# Side-chain swaps in a nanobody against a VRR-NUC domain protein

The starting design is a 116-residue nanobody that sits across loops, strands and helices of a VRR-NUC domain-containing protein from Acetobacteraceae, using all three complementarity-determining regions (CDRs) and part of its framework. All structures are modelled and all binding effects predicted from them, not measured.

Target sequence: MMMRRHRPIQQRESALHTHIWEALQTLLPSDCLAWSVENNNLGPIRGKSHVARGCIAGVPDLHILYRGRLLLIELKIPTGRLTPKQQEFLANARHCGAPTAVCRSLEDVVAFLKEQGVRLKGAL

Starting design: QVQLVESGGGLVQPGGRLRLSCAASGFTFSKFPFQWYRQSPGTERELVAAISRDGDETDYGDSVKGRFTISRDNAKTTVYLEMNSLKPEDTATYYCSAESRTDFYWGRGTQVTVSS

Folding the sequences together gives this model.
Amino acid sequence: MMMRRHRPIQQRESALHTHIWEALQTLLPSDCLAWSVENNNLGPIRGKSHVARGCIAGVPDLHILYRGRLLLIELKIPTGRLTPKQQEFLANARHCGAPTAVCRSLEDVVAFLKEQGVRLKGAL
Amino acid sequence: QVQLVESGGGLVQPGGRLRLSCAASGFTFSKFPFQWYRQSPGTERELVAAISRDGDETDYGDSVKGRFTISRDNAKTTVYLEMNSLKPEDTATYYCSAESRTDFYWGRGTQVTVSS
């Protein structure tokens, strides 16, 4: 019987996600609405039910609504890479006009938000 | 335009060594992480090694850990894969890839064949 193991990459990505989310609570101005998206690992039966209701693999970790635009951020550790599903989703989102980024640090997230015109609180 | 050109592949005996190079151009090399992937016919492309944009972090596939070493030289805009203790199972086409903020780039690949 194979026991489920917690991979170091997933632990580090979760820690990065938490760190960035906590920082965003301080940095985001009131005209940004942010939330996280988490995929459930429910196995084949529940996974098929989620797909039937429109859940899509590869959806980015962070979403930020800013002045009617949806900003999409995928978080990765420094050596992390996009899966094929993540690459496909980001390409489709960009085709639809949503700004997207792959960010590997808080500095990356801050740079992306500034590029989009977000006036962050504090000195970053 | 972005170009990734792999070299250094070839035929080698089990237990042998090879060094792959990936010459990169058309973008600011130091701002991008790089990866090596490999693929044998009839299989899915498999991550071999990854290196952060600063070169201070690396990661490896389980089957190559301890035998392969990824490195980068920002002055030469080149990524390397040192392959030691090669096994017939390492036979594959090896691809270099770079991930920009918005795009994912691949080289054309170089063939590595390890014959027993």

Numbering is sequential along each chain and follows no antibody scheme. Salt bridges join the binder's Arg53, Glu57, Glu99 and Arg101 to the target's Asp108, Arg12, Arg104 and Glu115, respectively. Framework residues Tyr37 and Leu47 meet target Arg81, while the backbone of binder Thr102 hydrogen-bonds to target Arg94. Each round is compared with its parent, the best design so far.

## Round 1: S52R

The predicted verdict on S52R is a greatly impaired binder. Ser52, in CDR2, rests against target Pro78, and with arginine there the nanobody cannot be placed reliably. The long, charged side chain probably lacks room beside this target loop.

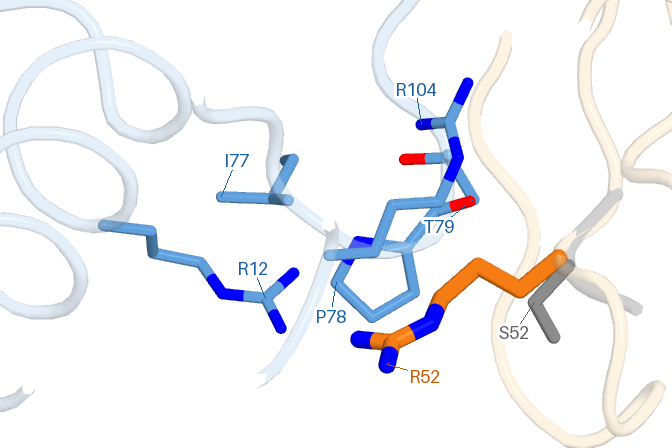
S52R overlaid on the parent's pose near target Pro78 and Thr79, with the old side chain gray, the new one orange and target residues blue. In every panel, a dashed line is a polar contact in that particular model; the text goes by what most predictions agree on, which may be fewer bonds.

## Round 2: E99A

Incorporating E99A is expected to reduce affinity sharply. Glu99, in CDR3, forms a salt bridge with target Arg104, lies against target Leu82 and hydrogen-bonds to that residue's backbone. Alanine can supply neither polar interaction, which likely explains why no dependable binding mode emerges.

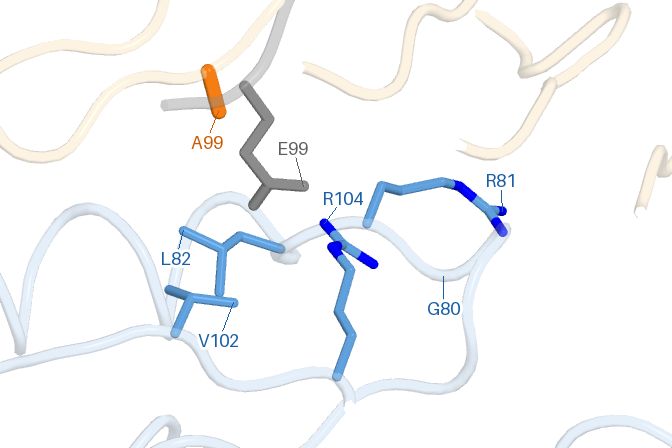
E99A overlaid on the parent's pose, beside target Leu82 and Arg104.

## Round 3: S52D

Computed affinity for S52D shows a steep decline from the parent. The serine's contact with target Pro78 gives way to an uncertain interface. Since both charges fare badly here, the site may require a small, neutral residue.

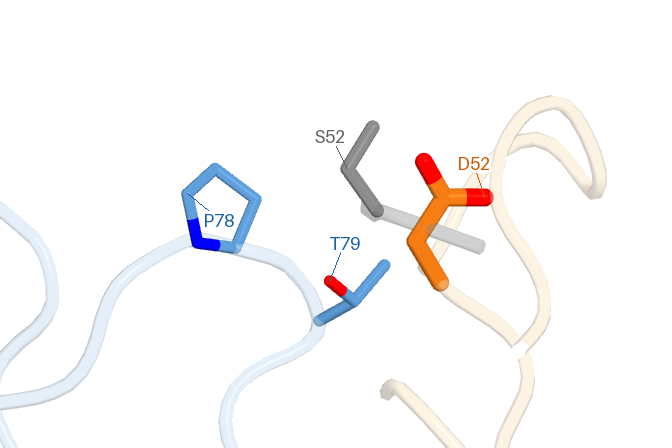
S52D beside target Pro78 and Thr79.

## Round 4: R53Y

The R53Y variant's modelled grip is far looser than before. Arg53, in CDR2, pairs with target Asp108, whereas the tyrosine variant has no convincing placement. A neutral ring presumably cannot replace arginine's charge and reach.

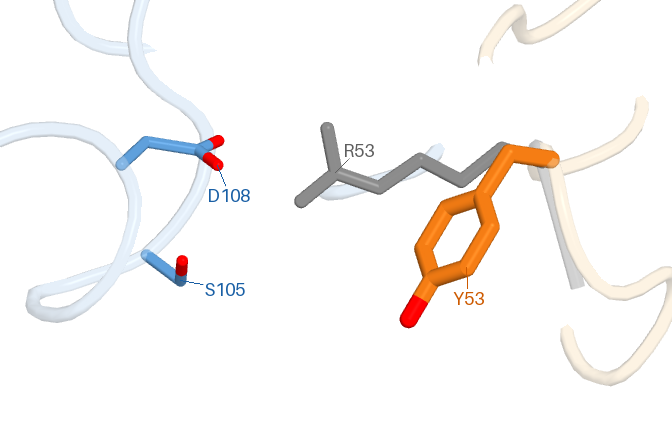
R53Y overlaid on the parent's pose, near target Ser105 and Asp108.

## Round 5: F104L

If F104L is made, the nanobody is predicted to bind about equally well. Both phenylalanine and leucine at this CDR3 position only graze target Gln87, so the ring appears to add little in this parent. The swap is not kept.

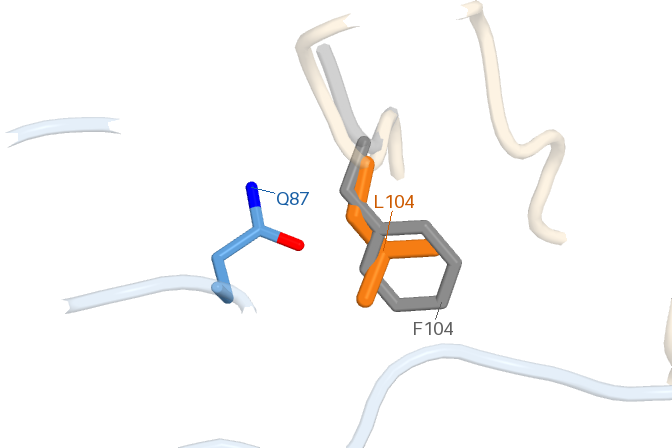
F104L beside target Gln87.

## Round 6: S52M and R101F

Together, S52M and R101F yield a much poorer predicted binder. In the parent, Ser52 touches target Pro78, and CDR3's Arg101 meets target Ala101 and Glu115. The variant's position is unresolved; added bulk at 52, a rigid neutral ring at 101, or both could be responsible.

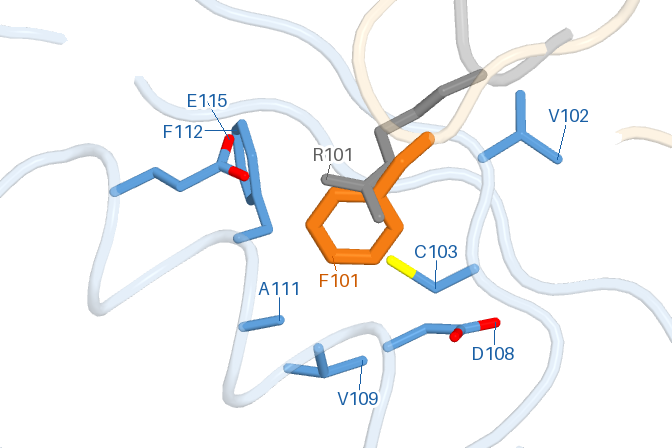
R101F among target Asp108, Phe112 and Glu115.

## Round 7: P33Y

Introducing P33Y is predicted to lower affinity greatly. Pro33, in CDR1, lies against target Arg104, and tyrosine leaves the complex poorly defined. Its large ring may crowd the arginine that binder Glu99 engages.

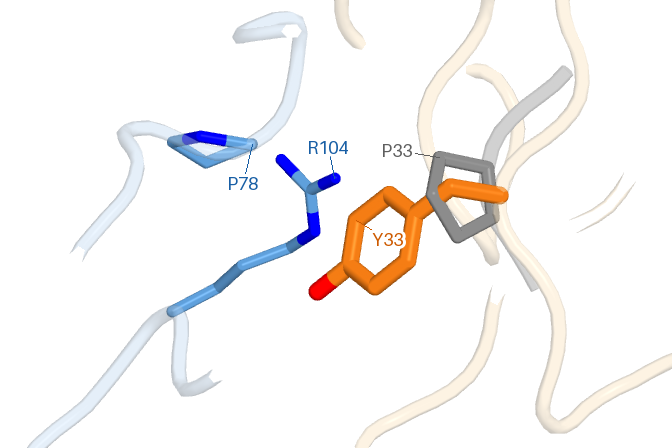
P33Y near target Pro78 and Arg104.

## Round 8: Q35F

For Q35F, computed affinity improves on the parent. Gln35, in CDR1, only brushes target Arg81, whereas phenylalanine settles against both Gly80 and Arg81. A flat ring plausibly suits the exposed glycine backbone and the arginine's aliphatic stem. Target Arg81 also gains a hydrogen bond from binder Ser97 and loses its contact with binder Leu47. This variant becomes the parent.

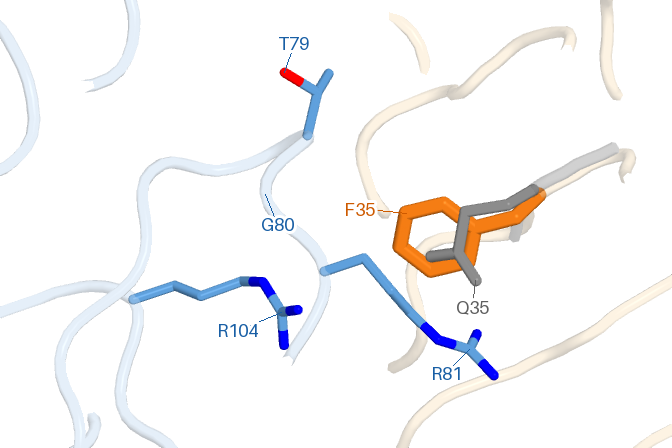
Q35F beside target Gly80 and Arg81.

## Round 9: S52I and E99W

With S52I and E99W, the predicted hold on the target is far weaker. The parent's Ser52 meets target Pro78, and its Glu99 now pairs with both target Arg81 and Arg104 while still bonding to Leu82. The variant finds no reliable seat. Losing the carboxylate could suffice, as E99A suggests, but both swaps also add bulk.

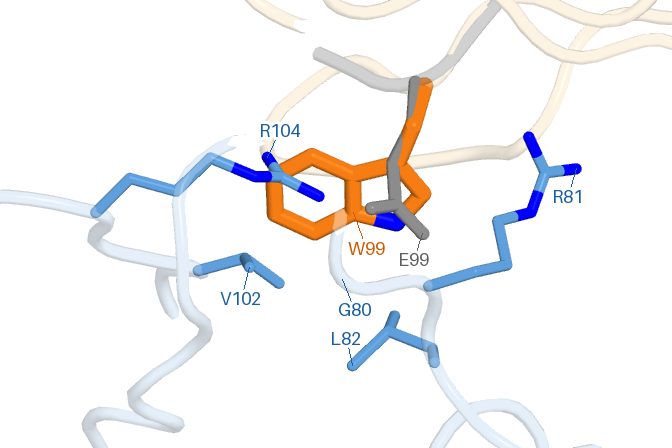
E99W overlaid on the parent's pose, among target Arg81, Leu82 and Arg104.

## Round 10: R101M

With R101M in place, the nanobody is expected to bind about as well as its parent. The salt bridge to target Glu115 disappears, as does binder Ser97's hydrogen bond to target Arg81. Methionine merely skims target Thr100 through Cys103, Asp108 and Phe112. The charge at 101 therefore seems dispensable, although the swap is not carried forward.

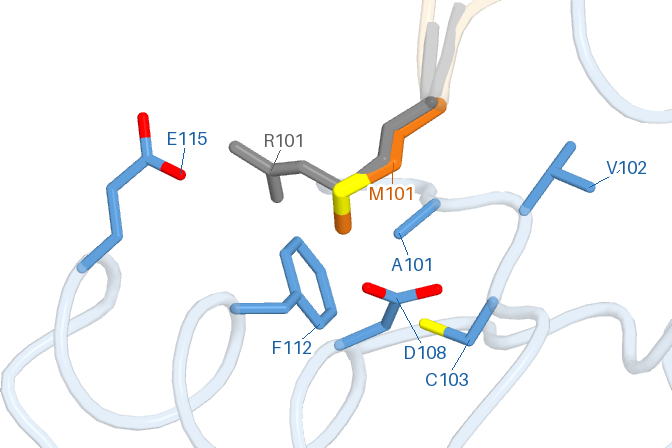
R101M near target Asp108, Phe112 and Glu115.

## Round 11: S52M and R53K

The computed verdict on S52M with R53K is severe impairment. The parent's contacts with target Pro78 and Asp108 give way to an undetermined arrangement. Lysine keeps the positive charge, but any cost of its shorter reach cannot be separated from that of methionine's bulk.

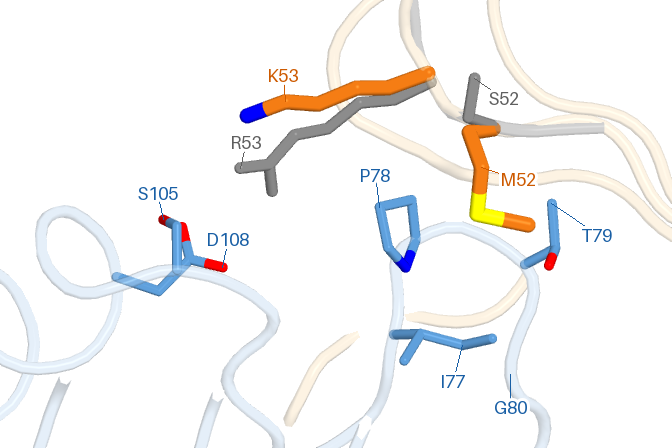
S52M and R53K overlaid on the parent's pose, near target Pro78 and Asp108.

## Round 12: P33A

Incorporating P33A is predicted to boost affinity substantially. Proline leans on target Arg104, while alanine makes only faint contact with it and with target Pro78. The gains lie elsewhere: binder Arg101 now rests on target Cys103 and Asp108, and binder Trp106 hydrogen-bonds to target Gln87, although binder Ser97 loses its bond to target Arg81.

Alanine's own contacts do not explain so large an effect. A smaller residue may let the nanobody seat itself better, which would also fit the result with tyrosine. The new parent carries Q35F and P33A.

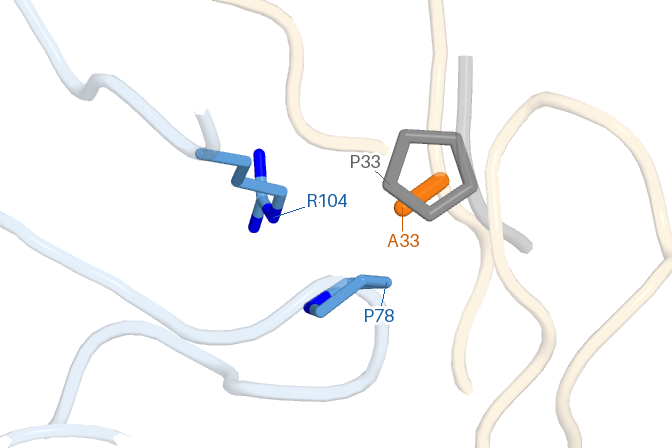
P33A near target Pro78 and Arg104.

## Round 13: F35K and S52V

Modelled affinity with F35K and S52V falls far below the parent's. Phe35 covers target Gly80 and Arg81, and Ser52 adjoins target Pro78, but the variant has no trustworthy interface. Lysine may be repelled by Arg81, and branched valine may crowd the loop; neither effect is isolated.

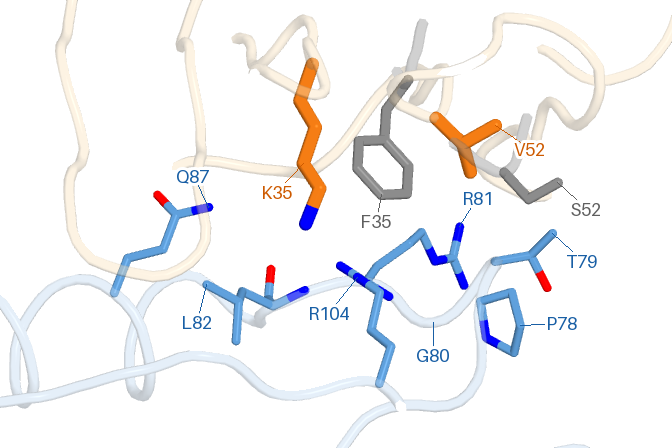
F35K and S52V along target Pro78 through Leu82.

## Round 14: R101P

The R101P variant's predicted grip is looser than before. The model retains a backbone-to-backbone hydrogen bond with target Val102, but loses arginine's contacts with target Cys103, Asp108 and Glu115. Because uncharged methionine is tolerated, proline's short reach or rigidity is a likelier cause than the missing charge.

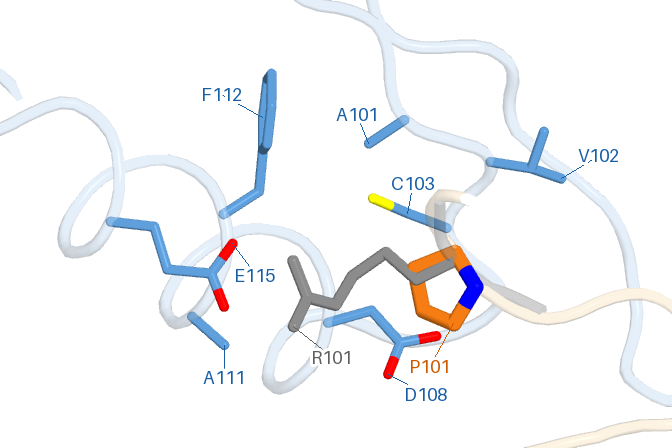
R101P near target Val102, Cys103, Asp108 and Glu115.

## Round 15: A50Y and R101Y

If A50Y and R101Y are made, binding is expected to be far worse. Ala50, in CDR2, sits against target Thr79, while Arg101 extends over target Cys103 and Asp108. With both tyrosines, the nanobody's placement is doubtful. Either ring might fit poorly, one replacing a methyl group and the other a flexible chain.

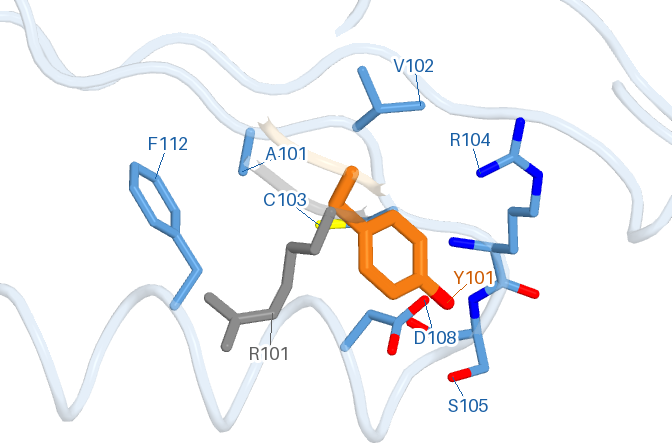
R101Y overlaid on the parent's pose, near target Cys103, Asp108 and Phe112.

## Round 16: R101I and F104P

R101I with F104P is judged a greatly weakened binder in the predictions. In this parent, Arg101 bonds to the backbone of target Val102, and Phe104 nestles against target Leu82 and Gln87. No clear binding mode remains, perhaps because a branched residue and a proline distort CDR3, though their shares are unknown.

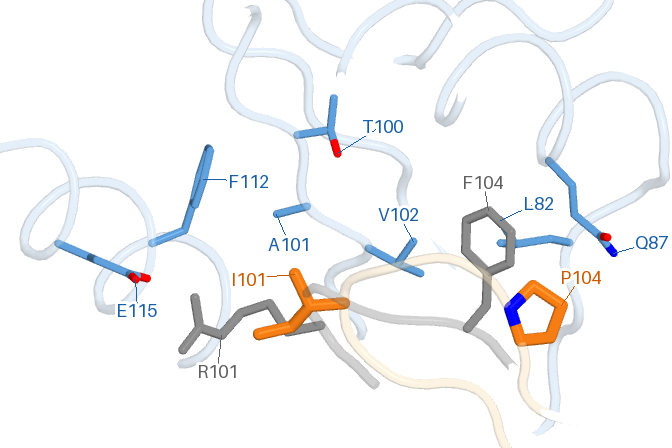
R101I and F104P near target Leu82, Gln87 and Val102.

## Round 17: R101M and T102Y

Combining R101M and T102Y in CDR3 is predicted to raise affinity. Met101 keeps the backbone bond to target Val102 and the contact with Asp108, giving up Cys103 and Glu115 while reaching Phe112. Binder Tyr102 preserves threonine's backbone bond to target Arg94, lies against target Ala101 and Phe112, and hydrogen-bonds to Glu115.

The pair appears to cover a hydrophobic patch while giving that glutamate a new partner. The neutral result for R101M alone points toward the tyrosine, but it comes from a different parent, so the credit remains shared. Both swaps are kept.

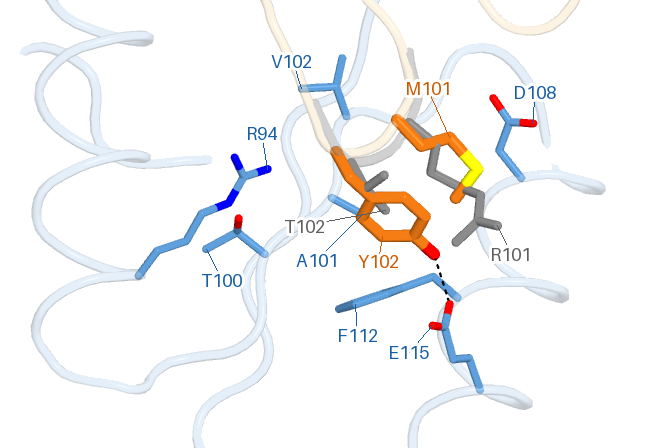
R101M and T102Y among target Arg94, Ala101, Phe112 and Glu115.

## The design with P33A, Q35F, R101M and T102Y

The best design carries these four swaps, has a confidently modelled interface and is predicted to bind far better than the starting nanobody.

Final sequence: QVQLVESGGGLVQPGGRLRLSCAASGFTFSKFAFFWYRQSPGTERELVAAISRDGDETDYGDSVKGRFTISRDNAKTTVYLEMNSLKPEDTATYYCSAESMYDFYWGRGTQVTVSS

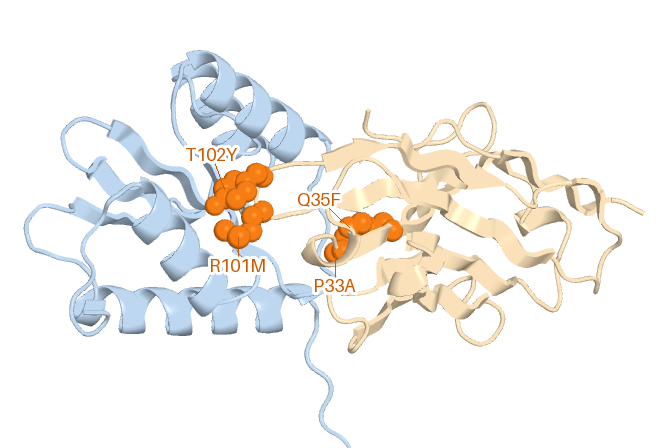
The whole final complex, with the target pale blue, the binder pale orange and the side chains changed by P33A, Q35F, R101M and T102Y as orange spheres.

Along the target loop from Pro78 to Leu82, the predictions favor a binder with an aromatic ring at 35, a small, neutral serine at 52 and a glutamate at 99 that also reaches target Arg104. They favor a small residue at binder position 33 and arginine at 53, opposite target Asp108. Binder Glu57 keeps its bridge to target Arg12, though its importance is untested. In CDR3, they favor backbone bonds to target Val102 and Arg94, with a long, flexible side chain at 101 and tyrosine at 102 together covering target Phe112.

The changes to avoid, by these predictions, are charge or bulk at binder position 52, a large ring at 33, proline at 101 and removal of the charged side chains at 53 or 99. Lysine at 35, tyrosine at 50 and proline at 104 are also suspect, although each appears only alongside another swap.